The starting design was an 88-residue helical minibinder that lay against the strands of a HigB family toxin from an Acidobacteriota type II toxin-antitoxin system.

Target sequence: MRIISRKAFRMFSERHPESGPALDDFYGKIKRCSPSNMAEFRQTFPSADSVGDCIVFNVGGNKYRVIVHLDYEVQTMWIRFVLAHAEYDRERWKDDC

Starting binder: NSEEFYEALMRKIIELREKIKKIIEENFPGSEASVRFKIPEKINDVEEMKSFIEYLALKVKNKSKKALKLLEELLKVVEKLIEEEKKQ

Modelled complex:
Amino acid sequence: MRIISRKAFRMFSERHPESGPALDDFYGKIKRCSPSNMAEFRQTFPSADSVGDCIVFNVGGNKYRVIVHLDYEVQTMWIRFVLAHAEYDRERWKDDC
Amino acid sequence: NSEEFYEALMRKIIELREKIKKIIEENFPGSEASVRFKIPEKINDVEEMKSFIEYLALKVKNKSKKALKLLEELLKVVEKLIEEEKKQ
Repeated sequence: MRIISRKAFRMFSERHPESGPALDDFYGKIKRCSPSNMAEFRQTFPSADSVGDCIVFNVGGNKYRVIVHLDYEVQTMWIRFVLAHAEYDRERWKDDC
Repeated sequence: NSEEFYEALMRKIIELREKIKKIIEENFPGSEASVRFKIPEKINDVEEMKSFIEYLALKVKNKSKKALKLLEELLKVVEKLIEEEKKQ
């Protein structure tokens, strides 16, 4: 699956250096999968959750959230936010979902 | 100088956002999630702009030859800007 873009992960890991390995692992897993729907996606990512038009992933256990828009037709994922737990709880990201 | 280059680059990115927005409005008259998330308004660099134009080209490829040609022209503009940025 195509991801737009790794820059979002790099910018977050500059603020949170410990997040690098977990985000790199997540990125690699997304690159290698091609799910046709949410049920297939949850087979690889059991924590994936739909919120409006967004999908939310737990990364690094419960430390980070990756919030994306996914287009199944063209197999493209757009990274909307990468958040630490406290930022996610404030729910401002829902305005874009 | 470097500041003048990036100011001009940002102005060109803004122009590209507006052209892309018009293409989206003409070809996705509805609830396409990329339009709802206003991705064009959040693009601040030429590599992300290239990626978004490529995404749109895939979406319109079998829907509108006119839109595809416009996006291919915009892609050429963005590729030139990327090469210019590399020289800074």

No binder was made or assayed; all structures and binding effects are predictions.

Helix 3 formed most of the interface. Its Tyr55 hydrogen-bonded to target Asp71 and rested on target Val74 and Thr76, while Phe52 joined the loop residue Ile39 against target Trp78. Around this center, salt bridges linked binder Lys42, Asp45 and Glu54 to target Asp96, Lys7 and Arg2, respectively, and Lys59 to target Asp71 and Glu73. Each mutant was compared with the best design so far, the template. Residues not marked as the target's belong to the binder.

Met10Gln + Ser34Val + Lys42Arg + Glu48Leu increased predicted affinity and became the template. Leu48 settled onto target Trp78, which glutamate had only grazed, plausibly burying more nonpolar surface. Arg42 kept the bridge to target Asp96 despite approaching the positive target Arg80. Val34 brushed target His69, and Gln10 made no lasting contact. No single replacement could be credited.

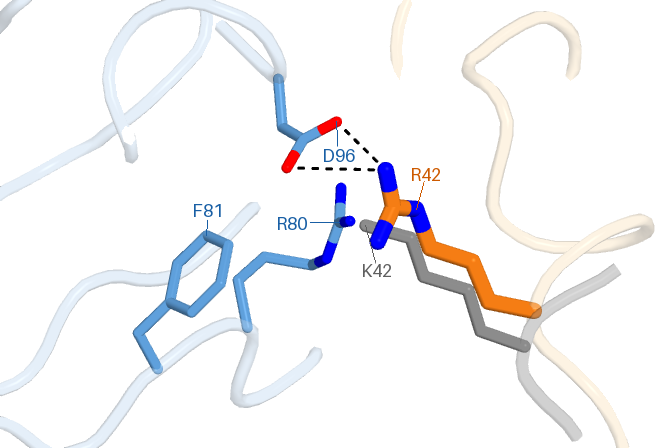
Lys42Arg near target Arg80, Phe81 and Asp96, with the old side chain gray, the new one orange and target residues blue. Throughout, dashed lines are the polar contacts of just the one model drawn; the description keeps to bonds found in a majority of the models.

Leu48Glu + Leu58Ala was predicted to be neutral, and the template was retained. Glu48 exchanged packing against target Trp78 for a hydrogen bond to target Ser5, perhaps an even trade, while Ala58 still reached target Val74.

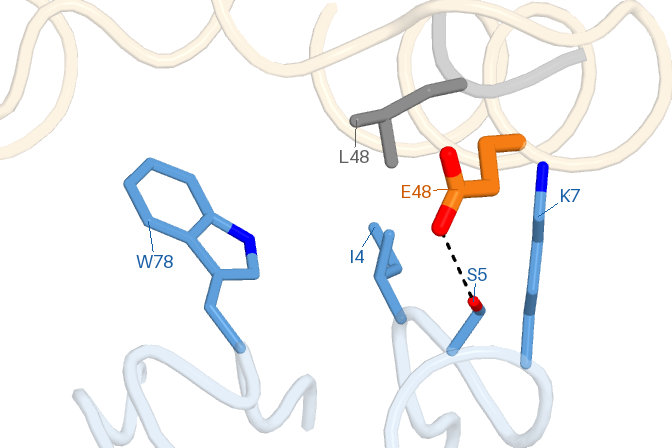
Leu48Glu beside target Ile4, Ser5, Lys7 and Trp78.

Val34Tyr + Lys59Val was computed to be strongly unfavorable. The mutant could not be placed reliably on the target, so its contacts were unknown. Valine could not have reproduced the salt bridges of Lys59 to target Asp71 and Glu73, but the bulky tyrosine in helix 2 may also have interfered.

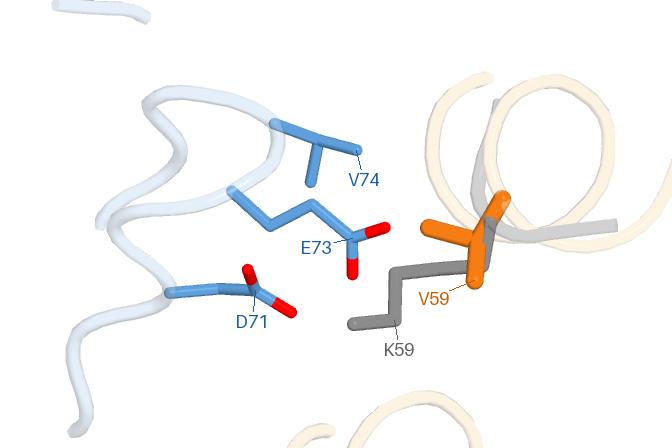
Lys59Val, overlaid on the template's pose, with target Asp71, Glu73 and Val74.

Ala33Tyr + Leu48Gly was far inferior by the score. Glycine lost the leucine's contact with target Trp78 and, being flexible, may have destabilized helix 3. Position 33 had no stable target contact before or after.

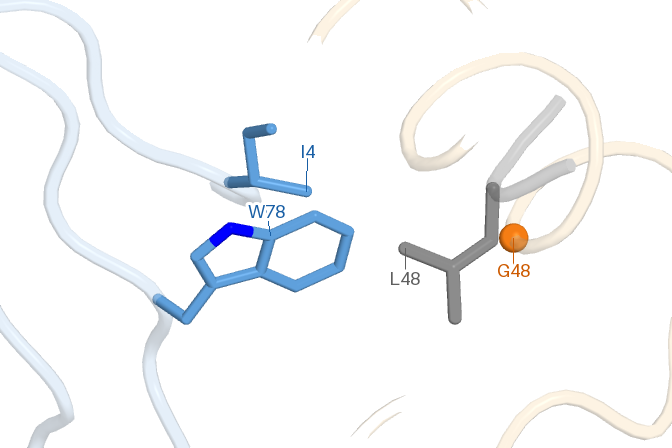
Leu48Gly with target Ile4 and Trp78.

Ser51Asp was predicted to boost binding and was carried forward. Both side chains lay against target Ile4, while elsewhere Val34 settled on target His69, Lys63 bridged to target Glu73, and Lys59 lost its packing against target Asp71. The added negative charge may have suited nearby target Arg2, although no salt bridge to it appeared.

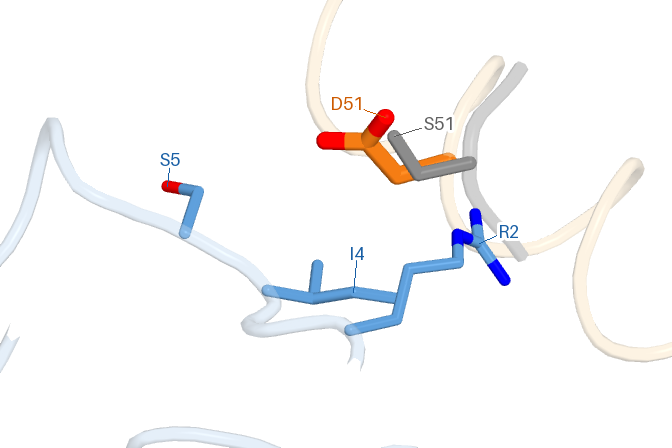
Ser51Asp near target Arg2, Ile4 and Ser5.

With Arg42Tyr + Phe52Tyr, predicted affinity decreased. Position 42 gave up target Asp96 and Phe81 for hydrogen bonds to the backbone of target Ile4, Ser5 and Ile79, while Tyr52 stayed on target Trp78. The new bonds may not have repaid the lost salt bridge, though the hydroxyl at 52 could also have carried a cost.

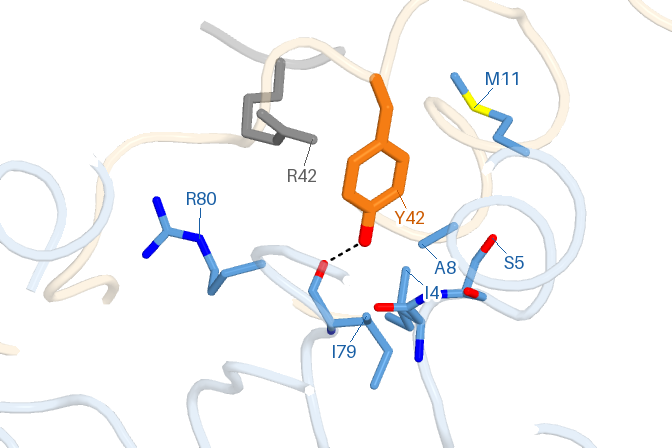
Arg42Tyr, with the template overlaid on the new pose, among target Ile4, Ser5, Ala8 and Ile79.

Tyr55Leu was predicted to be highly deleterious. Leucine still touched target Val74 and Thr76 and reached target Ile4, but lost the hydrogen bond to target Asp71 and the packing against target Asp71 and Trp78. This single replacement suggested that nonpolar character alone was insufficient at the center of the interface.

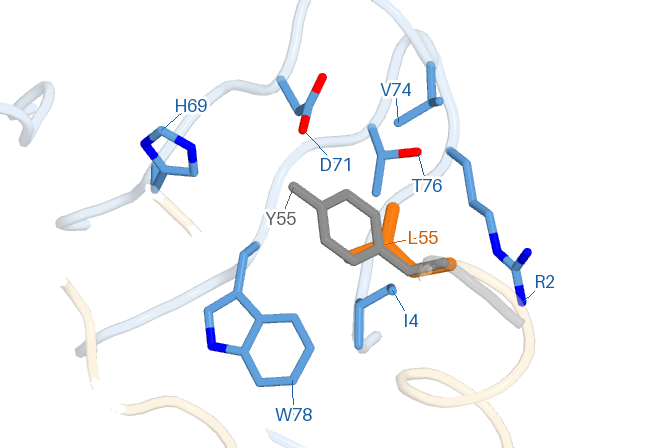
Tyr55Leu facing target Ile4, Asp71, Val74, Thr76 and Trp78.

Arg42Lys + Tyr55Trp sharply lowered predicted affinity. Lys42 preserved the bridge to target Asp96. Tryptophan hydrogen-bonded to target Asp71 but no longer packed against it or target Val74. Tyrosine's shape therefore seemed to matter alongside its hydrogen bond, although the two replacements were not separated.

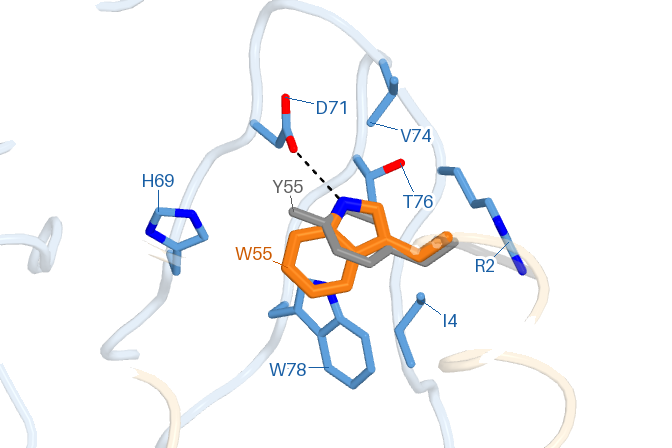
Tyr55Trp facing target Asp71, Val74, Thr76 and Trp78.

Lys38Phe + Glu79Lys was computed to be favorable and became the template. Lys38, in the loop, had touched target Asp96, yet neither Phe38 nor Lys79, in helix 4, made a stable target contact. Elsewhere, Arg36 gained a salt bridge to target Asp53, while Val34 left target Asp53 and His69, and Ile39 left target Trp78. The benefit was presumably indirect, through repositioning of helix 2 and the loop.

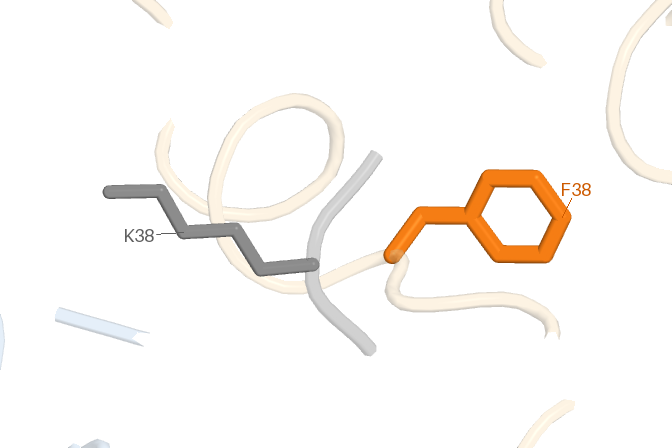
Lys38Phe, with the template overlaid on the new pose and no target residue close enough to draw.

Phe38Lys + Ile39Leu was predicted to diminish binding greatly. Leu39 lay on target Trp78 instead of target Arg80 and Asp96, Lys38 found no lasting partner, and Phe37 lost target Leu70. Either replacement might have altered the loop's conformation.

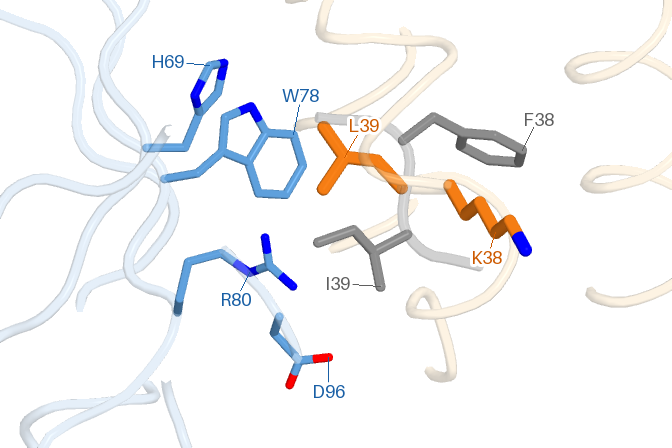
Phe38Lys + Ile39Leu near target His69, Trp78, Arg80 and Asp96.

Asp51Tyr caused a large decrease in predicted affinity. Tyrosine touched target Ser5 as well as target Ile4, but Ile39 lost target Asp96 and Arg42 lost target Phe81. The ring may have been too bulky here, and the negative charge was also gone.

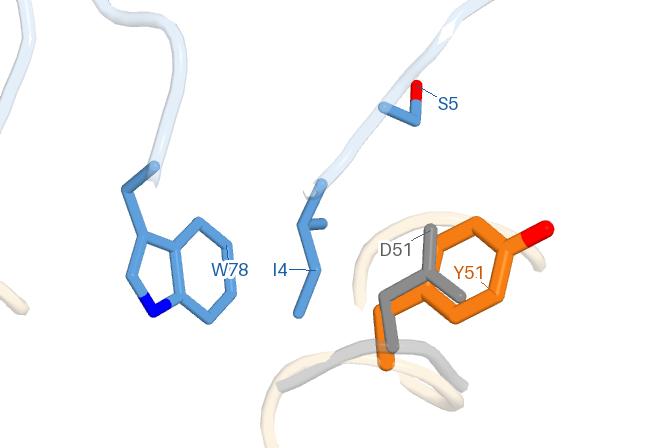
Asp51Tyr beside target Ile4, Ser5 and Trp78.

Ser31Arg was inferior by the score. Neither side chain at this loop position engaged the target. Ile39 lost its contact with target Asp96, but the contacts offered no direct explanation.

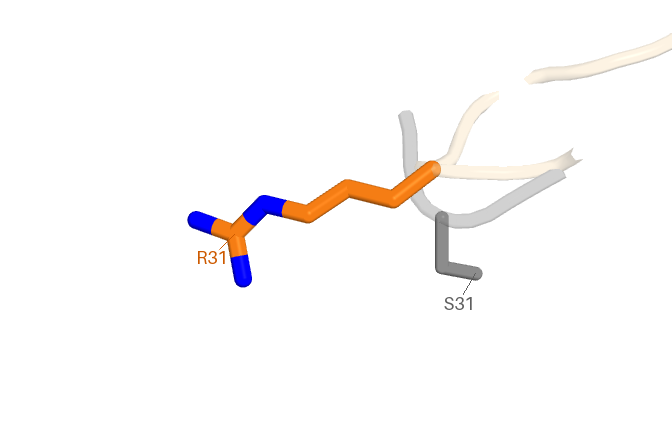
Ser31Arg, with no target residue near enough to draw.

For Arg36Leu + Phe37Tyr + Arg42Lys + Leu58Lys, the computed effect was very unfavorable. Leu36 abandoned the salt bridge to target Asp53. Phe37 had nestled against target His69, Leu70 and Asp71, with a backbone hydrogen bond to target Arg80, and Tyr37 kept none of this. Lys42 still paired with target Asp96, but Lys58 brought positive charge near target Arg2. Both the losses in helix 2 and the repulsion could have contributed.

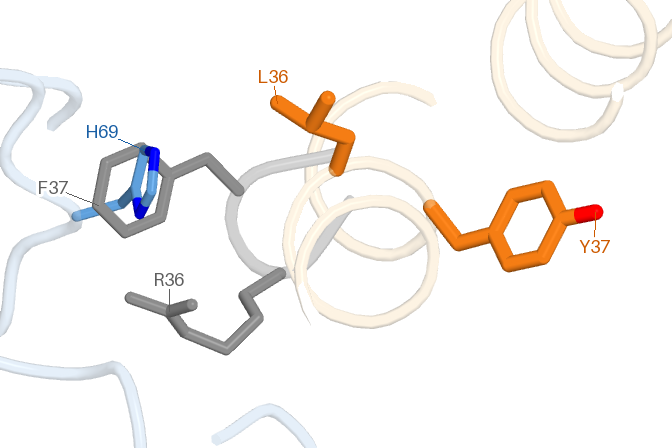
Arg36Leu + Phe37Tyr near target His69, with the template overlaid on the new pose.

Ala33Tyr + Ile39Leu + Asp45Arg + Leu48Tyr was predicted to be severely deleterious. Arg45 turned the salt bridge with target Lys7 into a meeting of like charges, Tyr33 and Leu39 made no stable contact, and Arg36 lost target Asp53. New packing of Tyr48 against target Trp78 apparently could not compensate.

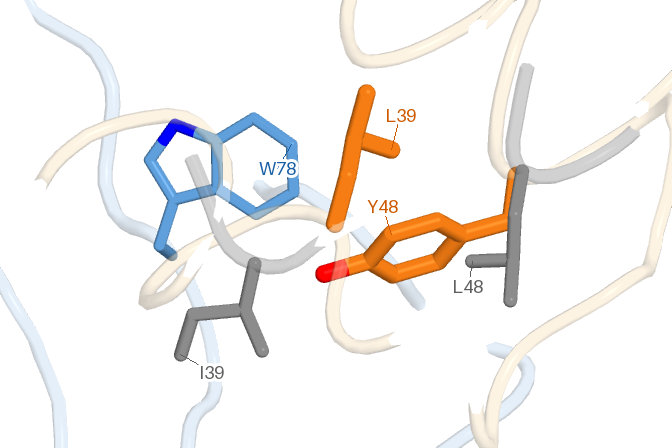
Ile39Leu + Leu48Tyr near target Trp78, with the template overlaid on the new pose.

Ser31Arg + Phe38Lys was markedly inferior by the score. Lys38 gained a salt bridge to target Asp96 and a hydrogen bond to the backbone of target Asp95, yet Arg36 and Phe37 lost packing against target Asp53 and Leu70, respectively. Because Ser31Arg alone had cost less, Phe38Lys probably added to the penalty, perhaps by drawing the loop out of position.

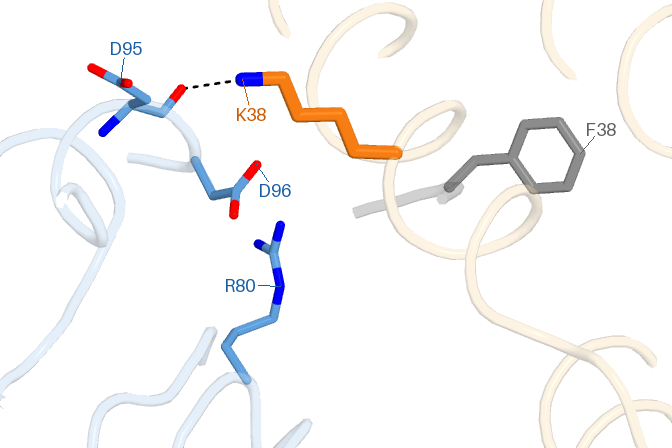
Phe38Lys near target Arg80, Asp95 and Asp96, with the template overlaid on the new pose.

Phe37Leu + Asp51Glu + Leu58Ala + Leu70Glu was predicted to diminish binding. Leu37 touched target Asp53 and His69 but lacked the phenylalanine's contacts with target Leu70, Asp71 and Arg80, a plausible cause. Glu51 and Ala58 kept their partners, target Ile4 and Val74. Binder position 70 lay outside the interface, though a charge there might have affected the fold.

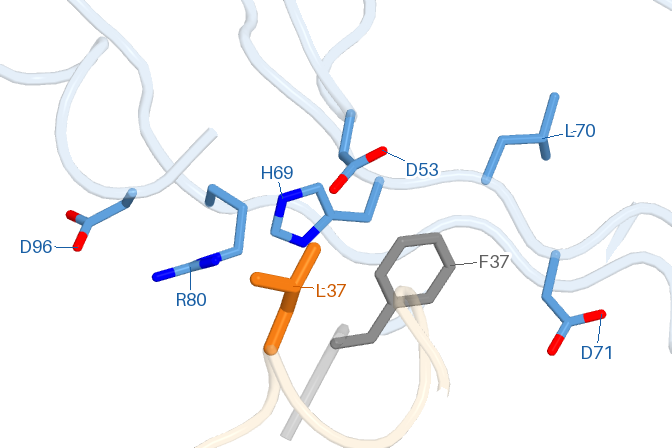
Phe37Leu among target Asp53, His69, Leu70, Asp71 and Arg80.

With Ile39Tyr + Lys59Asn, predicted affinity fell steeply. Tyr39 maintained packing against target Arg80 and Asp96, whereas the shorter, uncharged Asn59 only grazed target Asp71 and Val74 and formed no salt bridges. Together with the earlier mutant containing Lys59Val, this pointed to a need for the lysine, although it was never replaced alone.

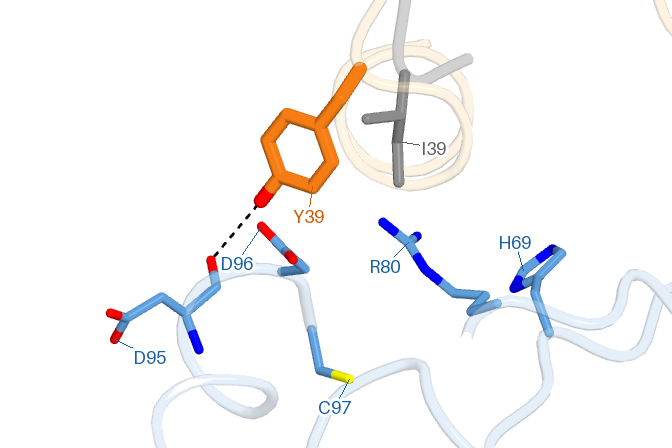
Ile39Tyr near target His69, Arg80, Asp95 and Asp96.

The best design therefore carried Met10Gln + Ser34Val + Lys38Phe + Lys42Arg + Glu48Leu + Ser51Asp + Glu79Lys. It was far superior to the starting design by the score, and its interface was modelled with confidence.

Final binder: NSEEFYEALQRKIIELREKIKKIIEENFPGSEAVVRFFIPERINDVELMKDFIEYLALKVKNKSKKALKLLEELLKVVKKLIEEEKKQ

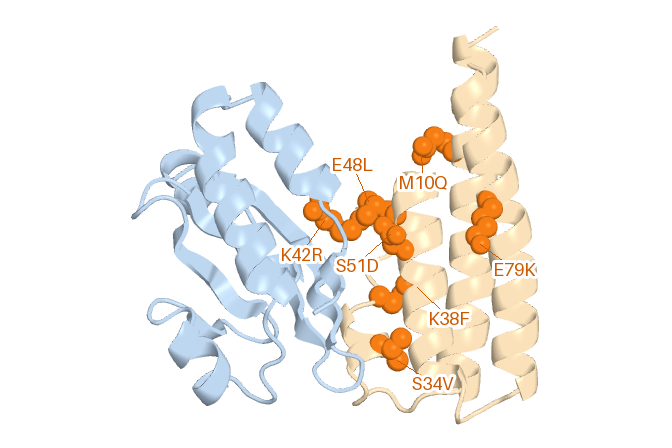
The final complex, with the target pale blue, the binder pale orange and side chains that differ from the start as orange spheres.

Against this target, the predictions favored an aromatic center: Tyr55 hydrogen-bonded to target Asp71 and covering target Val74, Thr76 and Trp78, flanked by Phe52 on target Trp78 and Phe37 on target His69 and Leu70. They favored complementary charges around it, with binder Arg36, Arg42 and Asp45 opposite target Asp53, Asp96 and Lys7, respectively, and Lys59 opposite target Asp71 and Glu73. A compact aspartate suited position 51, and Phe38 and Ile39 appeared to suit the loop. The evidence was most direct at positions 51 and 55, which were changed singly.

The predictions disfavored leucine at 55, tyrosine at 51 and arginine at 31. Combined replacements also argued against removing the charge at 59, restoring lysine at 38, putting glycine at 48, or placing positive side chains beside target Arg2 and Lys7. A new contact was often of little predicted value when established ones were lost with it.